Side-chain changes in a minibinder against GEO10396p1

The target was GEO10396p1 from the melanogaster group, possibly a single domain of it: MSSSSSEAIQLQTNDGVIHTVDMRFALQICPVRNMIMQERQKNLHTDDVIPLPRVDAKNLRFIIKWWTSVQNLDENLLTMGKRKLKQLLTAEHANHQFLLQIILAADYLQMEKFLLISTHLMADALNECESVEEIRRKFFWNKV

The starting binder was: AKSRRQDAVEMLARLYKASIEVAEEKGSDFSPRELLQASYITAIEFYGDNPEDMSDEEFERKAAEKGLPIEFVREVLAA

This is the structural model for those sequences.
């Protein structure tokens, strides 16, 4: 029964799903961290659910999975975090549209390390195309 | 809901910088001009393009603050 030493907090994604997450993860998200600090400063002892109006459940679960896979690495090299992200995307059979969606979610969450790593992976995909028209076709699926 | 061009210019800068770094590391058939165009298309697809939220002139100024090549930014805004 080994678990995180941190307490848990509840986040609600924009599809209504409630996620109980480790406080260590929650503190990586700037808007959530700010809300937690304000409640503690006011001595409010609530189990309030913190809304994430711009993030859906699938994207949040994926970001948490990535964070969990890298949180115990003793090095913070771009290469290792990128390798783990690529492994997770492959395991999920994720397409480039999904990668774009998690980048948008991470931008809203202000997760700078994840943003750096995920935008580099997206940049790989862009650089592998032969033209701007291929990029539009591959990632944006017949946007007329 | 209206999109925000501030978010779009920040994403443009992130993608362009990463694209340049990848192109330098692995080689690329794209020029920097083309990489900025690709990054811009990607950014506006997510955040939308709303000149009433931020004018083209303001977009250009913010892009310059982030170190983007102004001539290429002007080209994508004019297209």
């Amino acid at each position: 029964m080994s678990s995180s030493s941190s307490e848990a907090i509840q986040l609600q994604t924009n599809d209504g799903v409630i996620h109980t997450v480790d406080m260590r993860f929650a503190l990586q998200i700037c808007p959530v961290r700010n809300m937690i600090m304000q409640e503690r400063q006011k001595n409010l002892h609530t189990d309030d659910v913190i809304p994430l109006p711009r993030v859906d459940a699938k994207n949040l679960r994926f970001i948490i999975k990535w964070w969990t896979s890298v949180q115990n690495l003793d090095e913070n090299l771009l290469t290792m975090g990128k390798r783990k992200l690529k492994q997770l995307l492959t395991a999920e059979h994720a397409n480039h549209q999904f990668l774009l969606q998690i980048i948008l979610a991470a931008d809203y969450l202000q997760m700078e390390k994840f943003l750096l790593i995920s935008t580099h992976l997206m940049a790989d995909a862009l650089n592998e195309c032969e033209s701007v028209e291929e990029i539009r076709r591959k990632f944006f699926w017949n946007k007329v | 809901a209206k999109s925000r061009r501030q978010d779009a210019v920040e994403m443009l800068a992130r993608l362009y910088k990463a694209s340049i770094e990848v192109a330098e590391e692995k080689g690329s058939d794209f020029s920097p001009r083309e990489l900025l165009q690709a990054s811009y298309i990607t950014a506006i697809e997510f955040y939308g393009d709303n000149p009433e939220d931020m004018s083209d002139e303001e977009f250009e100024r913010k892009a310059a603050e982030k170190g983007l090549p102004i001539e290429f930014v002007r080209e994508v805004l004019a297209a």

Every structure and outcome described here was computed, and none was measured in an experiment.

1. The first round changed binder alanine 23 to leucine, at a site in the first helix that only grazed target Asn127. With leucine in place, the binder was predicted to bind far worse, so the starting design remained the baseline. The variant could not be placed reliably on the target; perhaps the larger side chain lacked room.

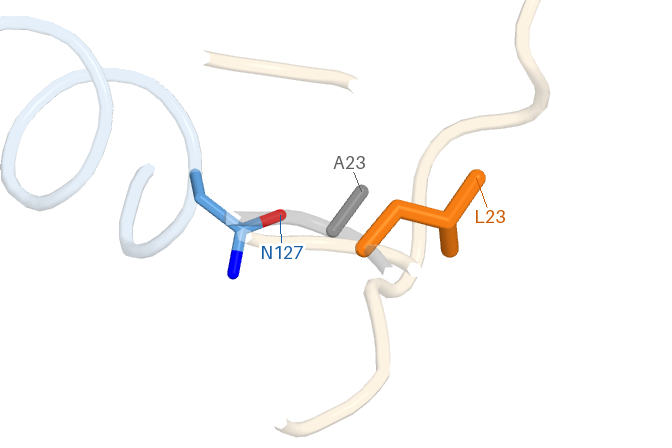
Alanine 23 to leucine near target Asn127, with the old side chain gray, the new one orange and target residues blue. The close-ups each come from a single predicted structure, whose polar contacts are dashed; the text counts only contacts that most of the models share.

2. Next came binder glutamate 21 to leucine. The glutamate had rested against target His120 and hydrogen-bonded to it. Predicted binding was far looser than the baseline's. No dependable binding geometry emerged, which suggested that a hydrocarbon side chain could not replace an acidic one beside this histidine.

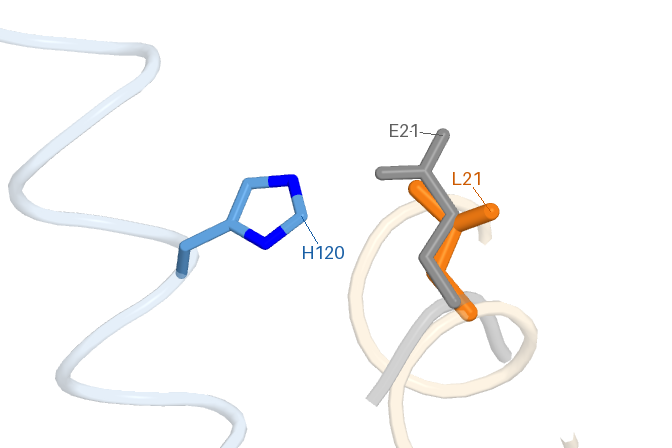
Glutamate 21 to leucine, beside target His120.

3. This round paired binder glutamate 21 to arginine with tyrosine 47 to leucine. The original residues had contacted target His120 and Leu104, respectively. Relative to the baseline, the pair was predicted to strongly disfavor complex formation. The new contacts were uncertain. Reversing the charge beside the histidine was a plausible cause, although neither change was tested alone.

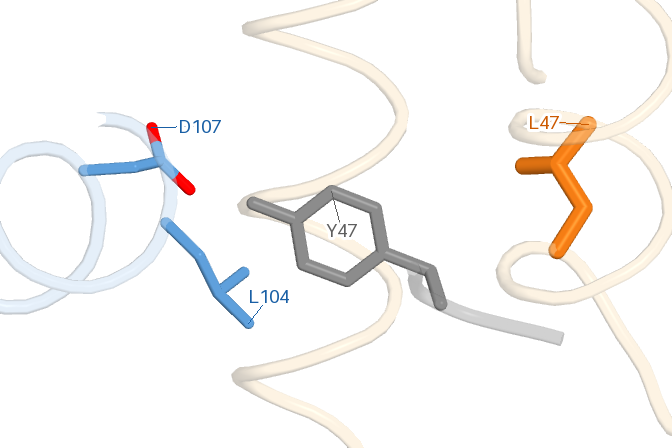
Tyrosine 47 to leucine, with target Leu104 and Asp107.

4. Binder serine 28 to tyrosine came with glutamine 37 to phenylalanine. The loop serine had hydrogen-bonded to target Asn127, while the glutamine, in the second helix, lay against target Val132. With both rings in place, the binder was expected to bind far worse. Its position was unresolved, and either added bulk or a lost hydrogen bond could have contributed.

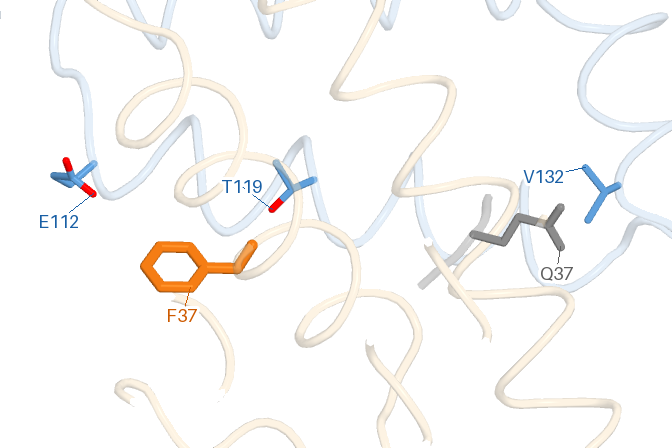
Glutamine 37 to phenylalanine, with target Glu112, Thr119 and Val132.

5. Binder alanine 1 to methionine was combined with phenylalanine 30 to leucine. The alanine had no consistent partner, whereas the loop phenylalanine touched target Asn127, Cys129, Glu130, Ser131 and Ile135. Predicted binding was far tighter, and both changes entered the baseline. Binder Met1 brushed target Arg54, and Leu30 lay against target Ser131. Nearby, binder Ser28 settled against target Asn127, and binder Asp29 against the similarly charged target Glu130. The smaller leucine may have let the loop sit better, but its effect could not be separated from the methionine's.

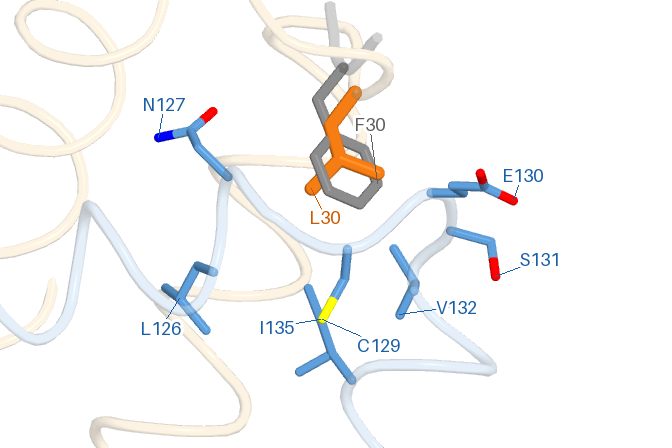
Phenylalanine 30 to leucine, with target Asn127, Cys129, Glu130, Ser131 and Ile135.

6. Binder glutamate 21 to aspartate shortened the side chain that hydrogen-bonded to target His120. Relative to the new baseline, modelled complex formation seemed unaffected, and the change was not kept. Aspartate still touched the histidine without that bond, suggesting that negative charge mattered more here than the particular hydrogen bond.

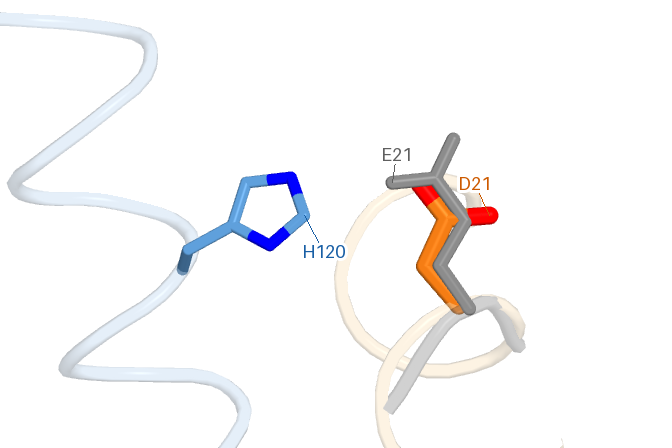
Glutamate 21 to aspartate, beside target His120.

7. Binder aspartate 29 to glutamate lengthened a loop residue lying against another acid, target Glu130. With glutamate in place, the binder was predicted to bind about as well, and the baseline stood. The contact persisted, and any easing of repulsion was apparently too small to matter.

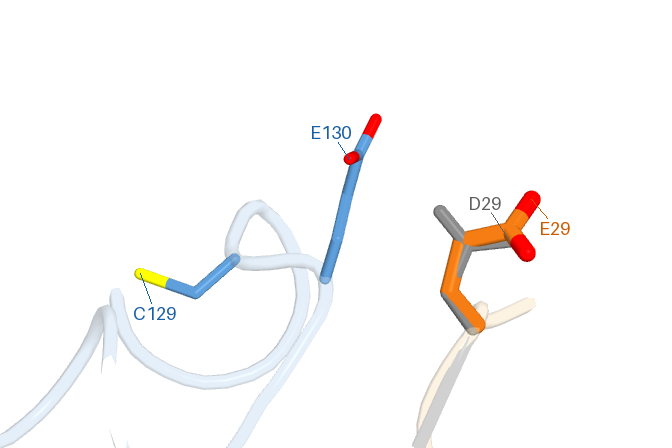
Aspartate 29 to glutamate, with target Cys129 and Glu130.

8. In the binder's second helix, glutamate 34 to methionine replaced a residue resting on target Val132. Computed binding was looser than the baseline's. Methionine only skimmed target Glu130, Ser131 and Val132, so it probably gave up a firmer contact without finding a hydrophobic site of its own.

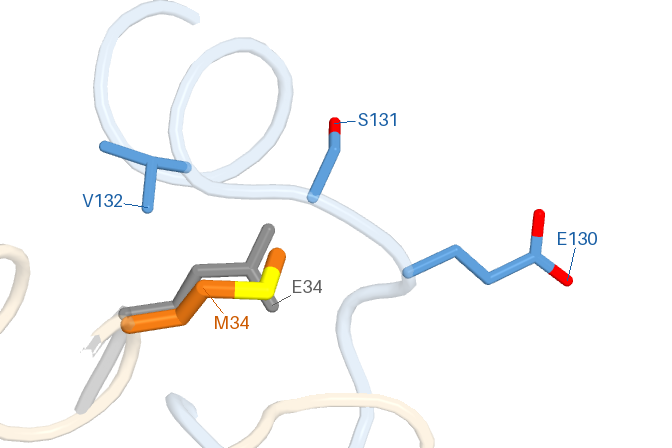
Glutamate 34 to methionine, with target Glu130, Ser131 and Val132.

9. This round joined binder glutamate 21 to threonine with lysine 26 to tryptophan. The glutamate had hydrogen-bonded to target His120; the loop lysine had formed a salt bridge with target Asp124 while lying near the positive target Lys82. Relative to the baseline, the predictions strongly disfavored complex formation. No trustworthy arrangement emerged, possibly because both changes removed charges suited to their partners.

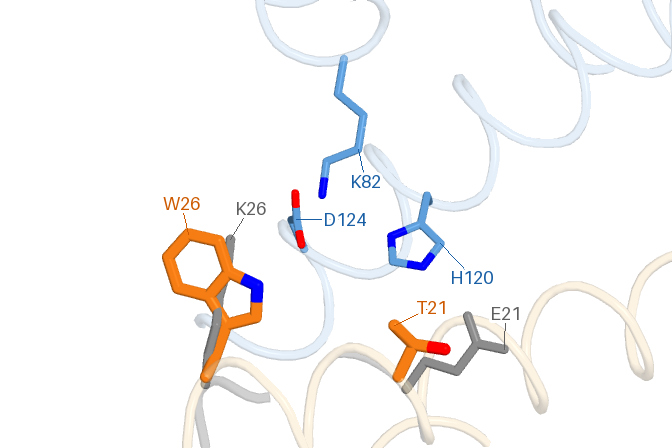
Lysine 26 to tryptophan and glutamate 21 to threonine, with target Lys82, His120 and Asp124.

10. Binder lysine 26 to isoleucine accompanied isoleucine 41 to methionine. The lysine had paired with target Asp124, and the original isoleucine, in the second helix, had leaned on target Arg136 and Phe140. With these changes, the binder was expected to bind far worse. Its contacts could not be assigned. Isoleucine cannot form a salt bridge, a possible explanation, though altered packing at position 41 may also have counted.

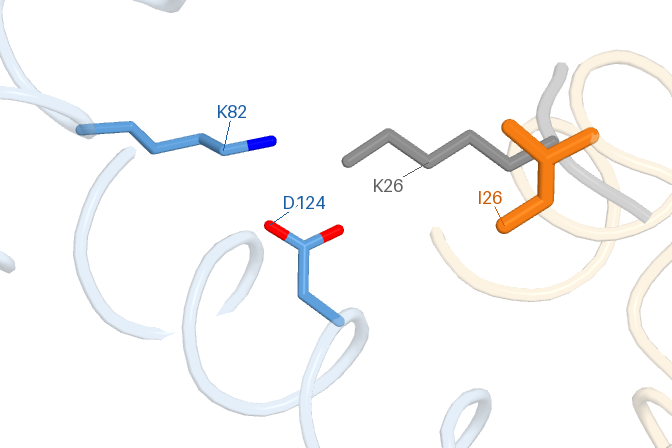
Lysine 26 to isoleucine, with target Lys82 and Asp124.

11. Binder alanine 18 to phenylalanine was tried with leucine 30 to arginine. The old side chains had touched target His120 and Ser131, respectively. Modelled binding was far looser than the baseline's. Binder Phe18 met target Leu116, Thr119 and His120, and Arg30 hydrogen-bonded to the backbone of target Cys129. However, the binder shifted, its Arg14 losing a salt bridge to target Glu112 and its Met11 losing contact with target Asp107. The ring may have acted as a wedge, though the arginine could have contributed.

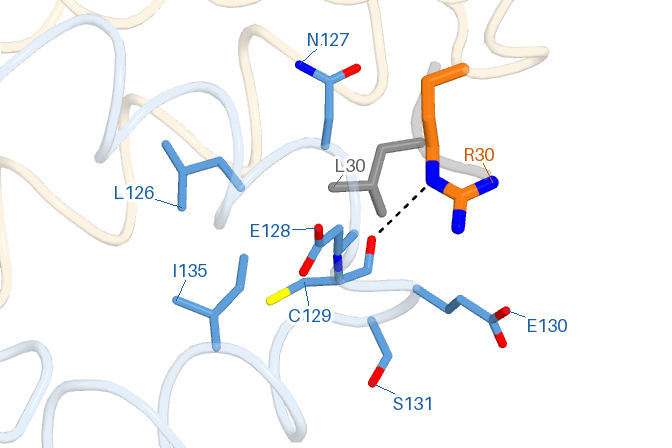
Leucine 30 to arginine, with target Leu126 through Ser131 and Ile135.

12. Binder valine 22 to isoleucine enlarged a first-helix residue nestled against target Ala123, Asp124 and Asn127. Predicted complex formation was essentially unchanged, and the baseline kept valine. Isoleucine additionally reached target His120, while binder Met11 exchanged target Asp107 for Thr119 and binder Ser28 lost its packing against target Asn127. These gains and losses may have cancelled.

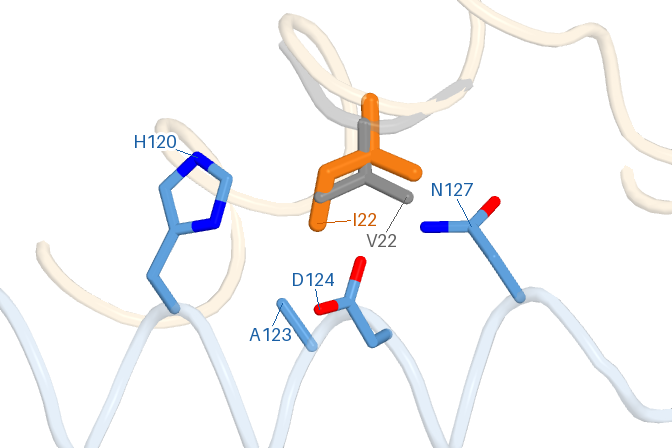
Valine 22 to isoleucine, with target His120, Ala123, Asp124 and Asn127.

13. Binder alanine 18 to glutamate came with serine 28 to aspartate. The alanine had sat against target His120, and the serine had hydrogen-bonded to target Asn127. With both acids in place, the binder was predicted to bind far worse. The complex was poorly defined. Crowding at position 18, or extra negative charge near target Asp124 and Glu130, might have been responsible.

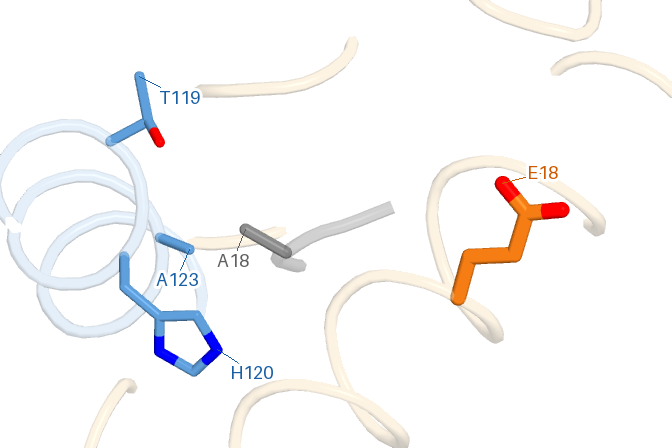
Alanine 18 to glutamate, with target Thr119, His120 and Ala123.

14. This round combined binder methionine 1 to arginine with leucine 35 to valine. The old residues had made only glancing contact with target Arg54 and Asn127, respectively. Computed binding was looser than the baseline's. Binder Arg1 lay near the positive target Arg54, Val35 still grazed target Asn127, and Met11 lost contact with target Asp107. Repulsion was one possible cause, and valine's weaker preference for helices another.

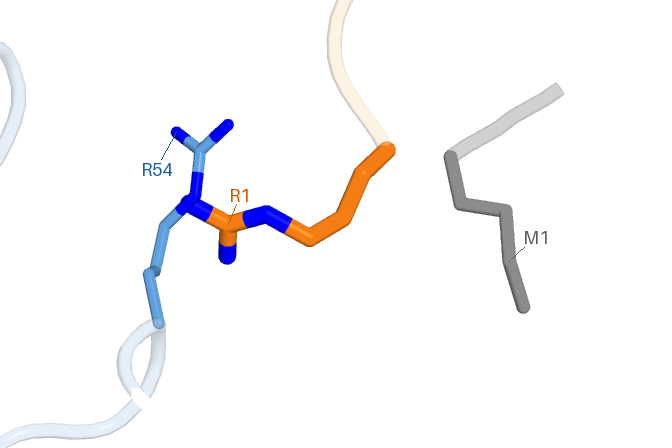
Methionine 1 to arginine, near target Arg54.

15. Binder serine 19 to valine was paired with tyrosine 47 to glutamine. The serine had made a backbone hydrogen bond with target Asn127; the tyrosine had touched target Leu104 and hydrogen-bonded to target Asp107. Modelled complex formation seemed about as favorable as the baseline's, and neither change was kept. Valine contacted target Ala123 and Leu126, while glutamine only brushed target Leu104. Binder Asp7 and Arg14 gained salt bridges to target Arg54 and Asp107, respectively, perhaps offsetting the lost hydrogen bonds and some lost packing along the first helix.

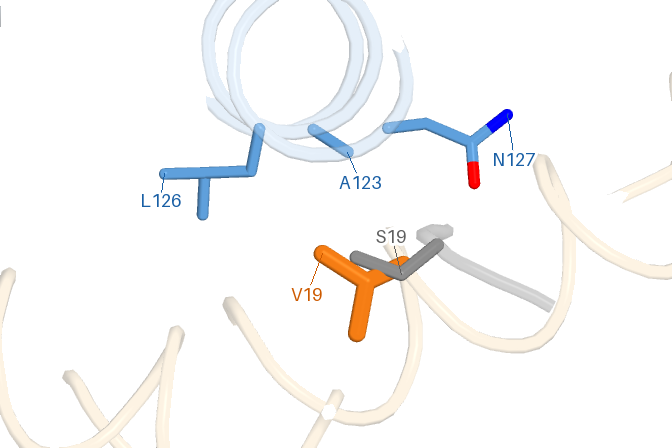
Serine 19 to valine, with target Ala123, Leu126 and Asn127.

16. Binder serine 19 to threonine and leucine 30 to histidine altered residues that had engaged target Asn127 and Ser131, respectively. With both in place, the binder was expected to bind worse. Threonine kept the backbone hydrogen bond and reached target Ala123 and Leu126. Histidine hydrogen-bonded to the backbones of target Asn127 and Cys129, but binder Ser28 lost its packing against that asparagine. The contacts did not clearly explain the decline.

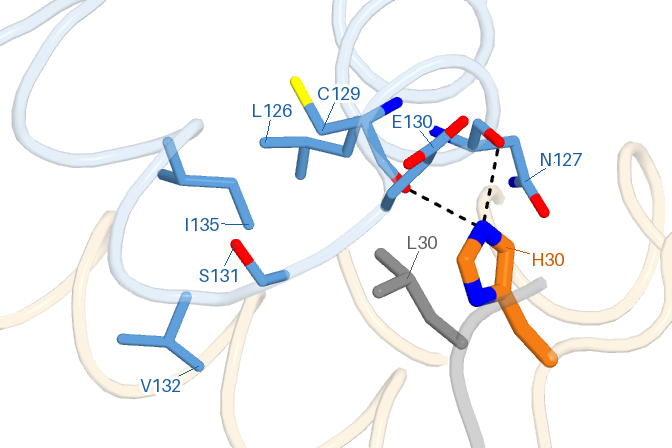
Leucine 30 to histidine, with target residues including Asn127, Cys129 and Ser131.

17. Binder phenylalanine 46 to leucine replaced a second-helix ring lying against target Leu100 and Leu104. Predicted binding was tighter, and the change joined the baseline. Leucine retained only the contact with target Leu100, and binder Met11 no longer touched target Asp107. A smaller hydrophobic group may have fitted more comfortably, although the contacts alone did not account for the gain.

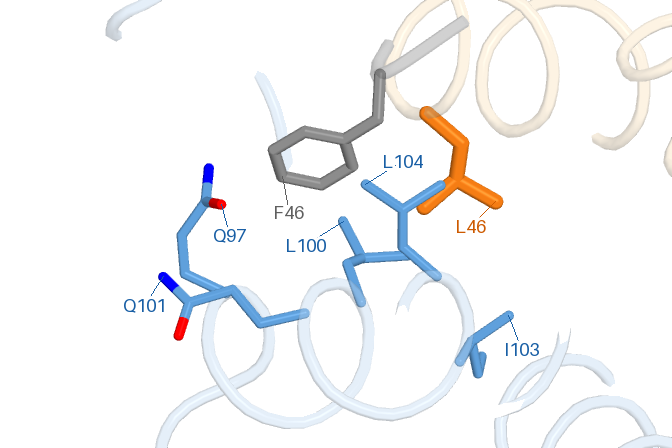
Phenylalanine 46 to leucine, with target residues including Leu100, Ile103 and Leu104.

18. Binder glutamate 45 to glycine removed a side chain that had rested on target Phe140 and formed a salt bridge with target Lys143. Relative to the updated baseline, predicted complex formation seemed unaffected, and glutamate was retained. Glycine scarcely reached either partner. The bridge may have been worth little, as often happens when water competes for the charges.

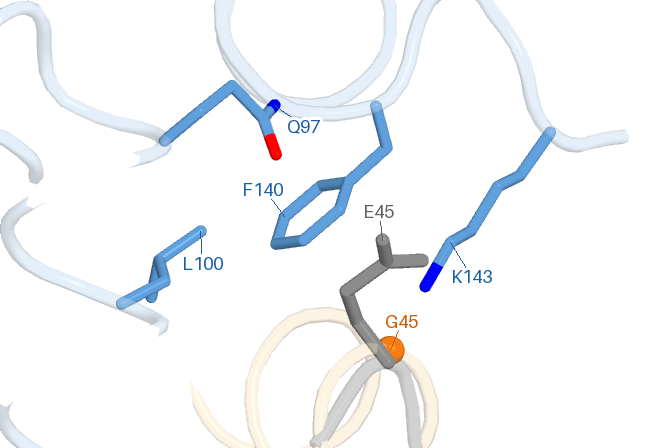
Glutamate 45 to glycine, with target Gln97, Leu100, Phe140 and Lys143.

19. Binder methionine 11 to asparagine came with arginine 14 to tryptophan. The methionine had contacted target Ile103 and Thr119, while the arginine lay along target Leu115 and formed a salt bridge with target Glu112. With these changes, the binder was predicted to bind far worse. It had no reliable placement, plausibly reflecting the loss of hydrophobic packing, the charge pair, or both.

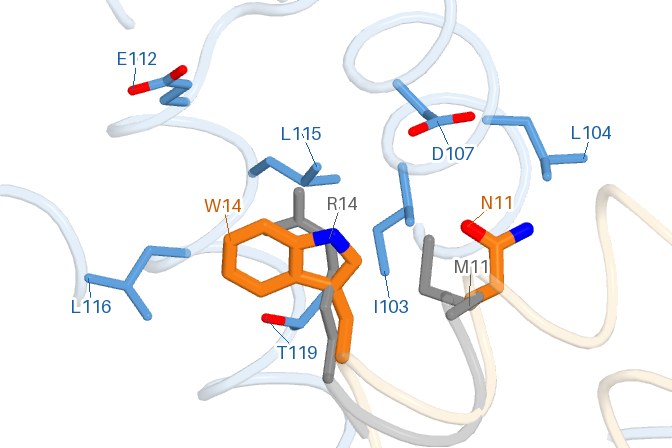
Arginine 14 to tryptophan and methionine 11 to asparagine, with target residues including Ile103, Glu112, Leu115 and Thr119.

The best design overall carried alanine 1 to methionine, phenylalanine 30 to leucine and phenylalanine 46 to leucine. Its interface was modelled with confidence, and its predicted binding was far better than the starting design's.

Its sequence was: MKSRRQDAVEMLARLYKASIEVAEEKGSDLSPRELLQASYITAIELYGDNPEDMSDEEFERKAAEKGLPIEFVREVLAA

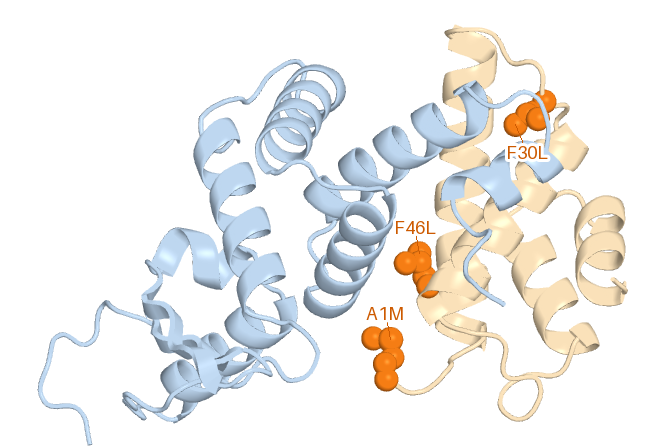
The final complex, with the target pale blue, the binder pale orange and side chains that differ from the start as orange spheres.

Along the binder's first helix, the predictions favored keeping hydrophobic Met11 and Leu15 against target Ile103, Thr119 and Met122, an acid at position 21 beside target His120, valine or isoleucine at 22, and alanine at 23. Paired changes suggested, less directly, keeping binder position 18 small, Ser28 next to target Asn127, and positive residues at 14 and 26 opposite target Glu112 and Asp124.

In the binder's loop and second helix, the predictions favored leucine over phenylalanine at 46 and, alongside Met1, at 30. Binder Glu34 stayed against target Val132 and Ile41 against target Arg136 and Phe140, whereas the salt bridge from position 45 appeared dispensable. The predictions argued against leucine at 23, methionine at 34 and losing the acid at 21, and more tentatively against bulk at 18, arginine at 1 and polar side chains at 30. Added contacts alone were a poor guide to predicted affinity.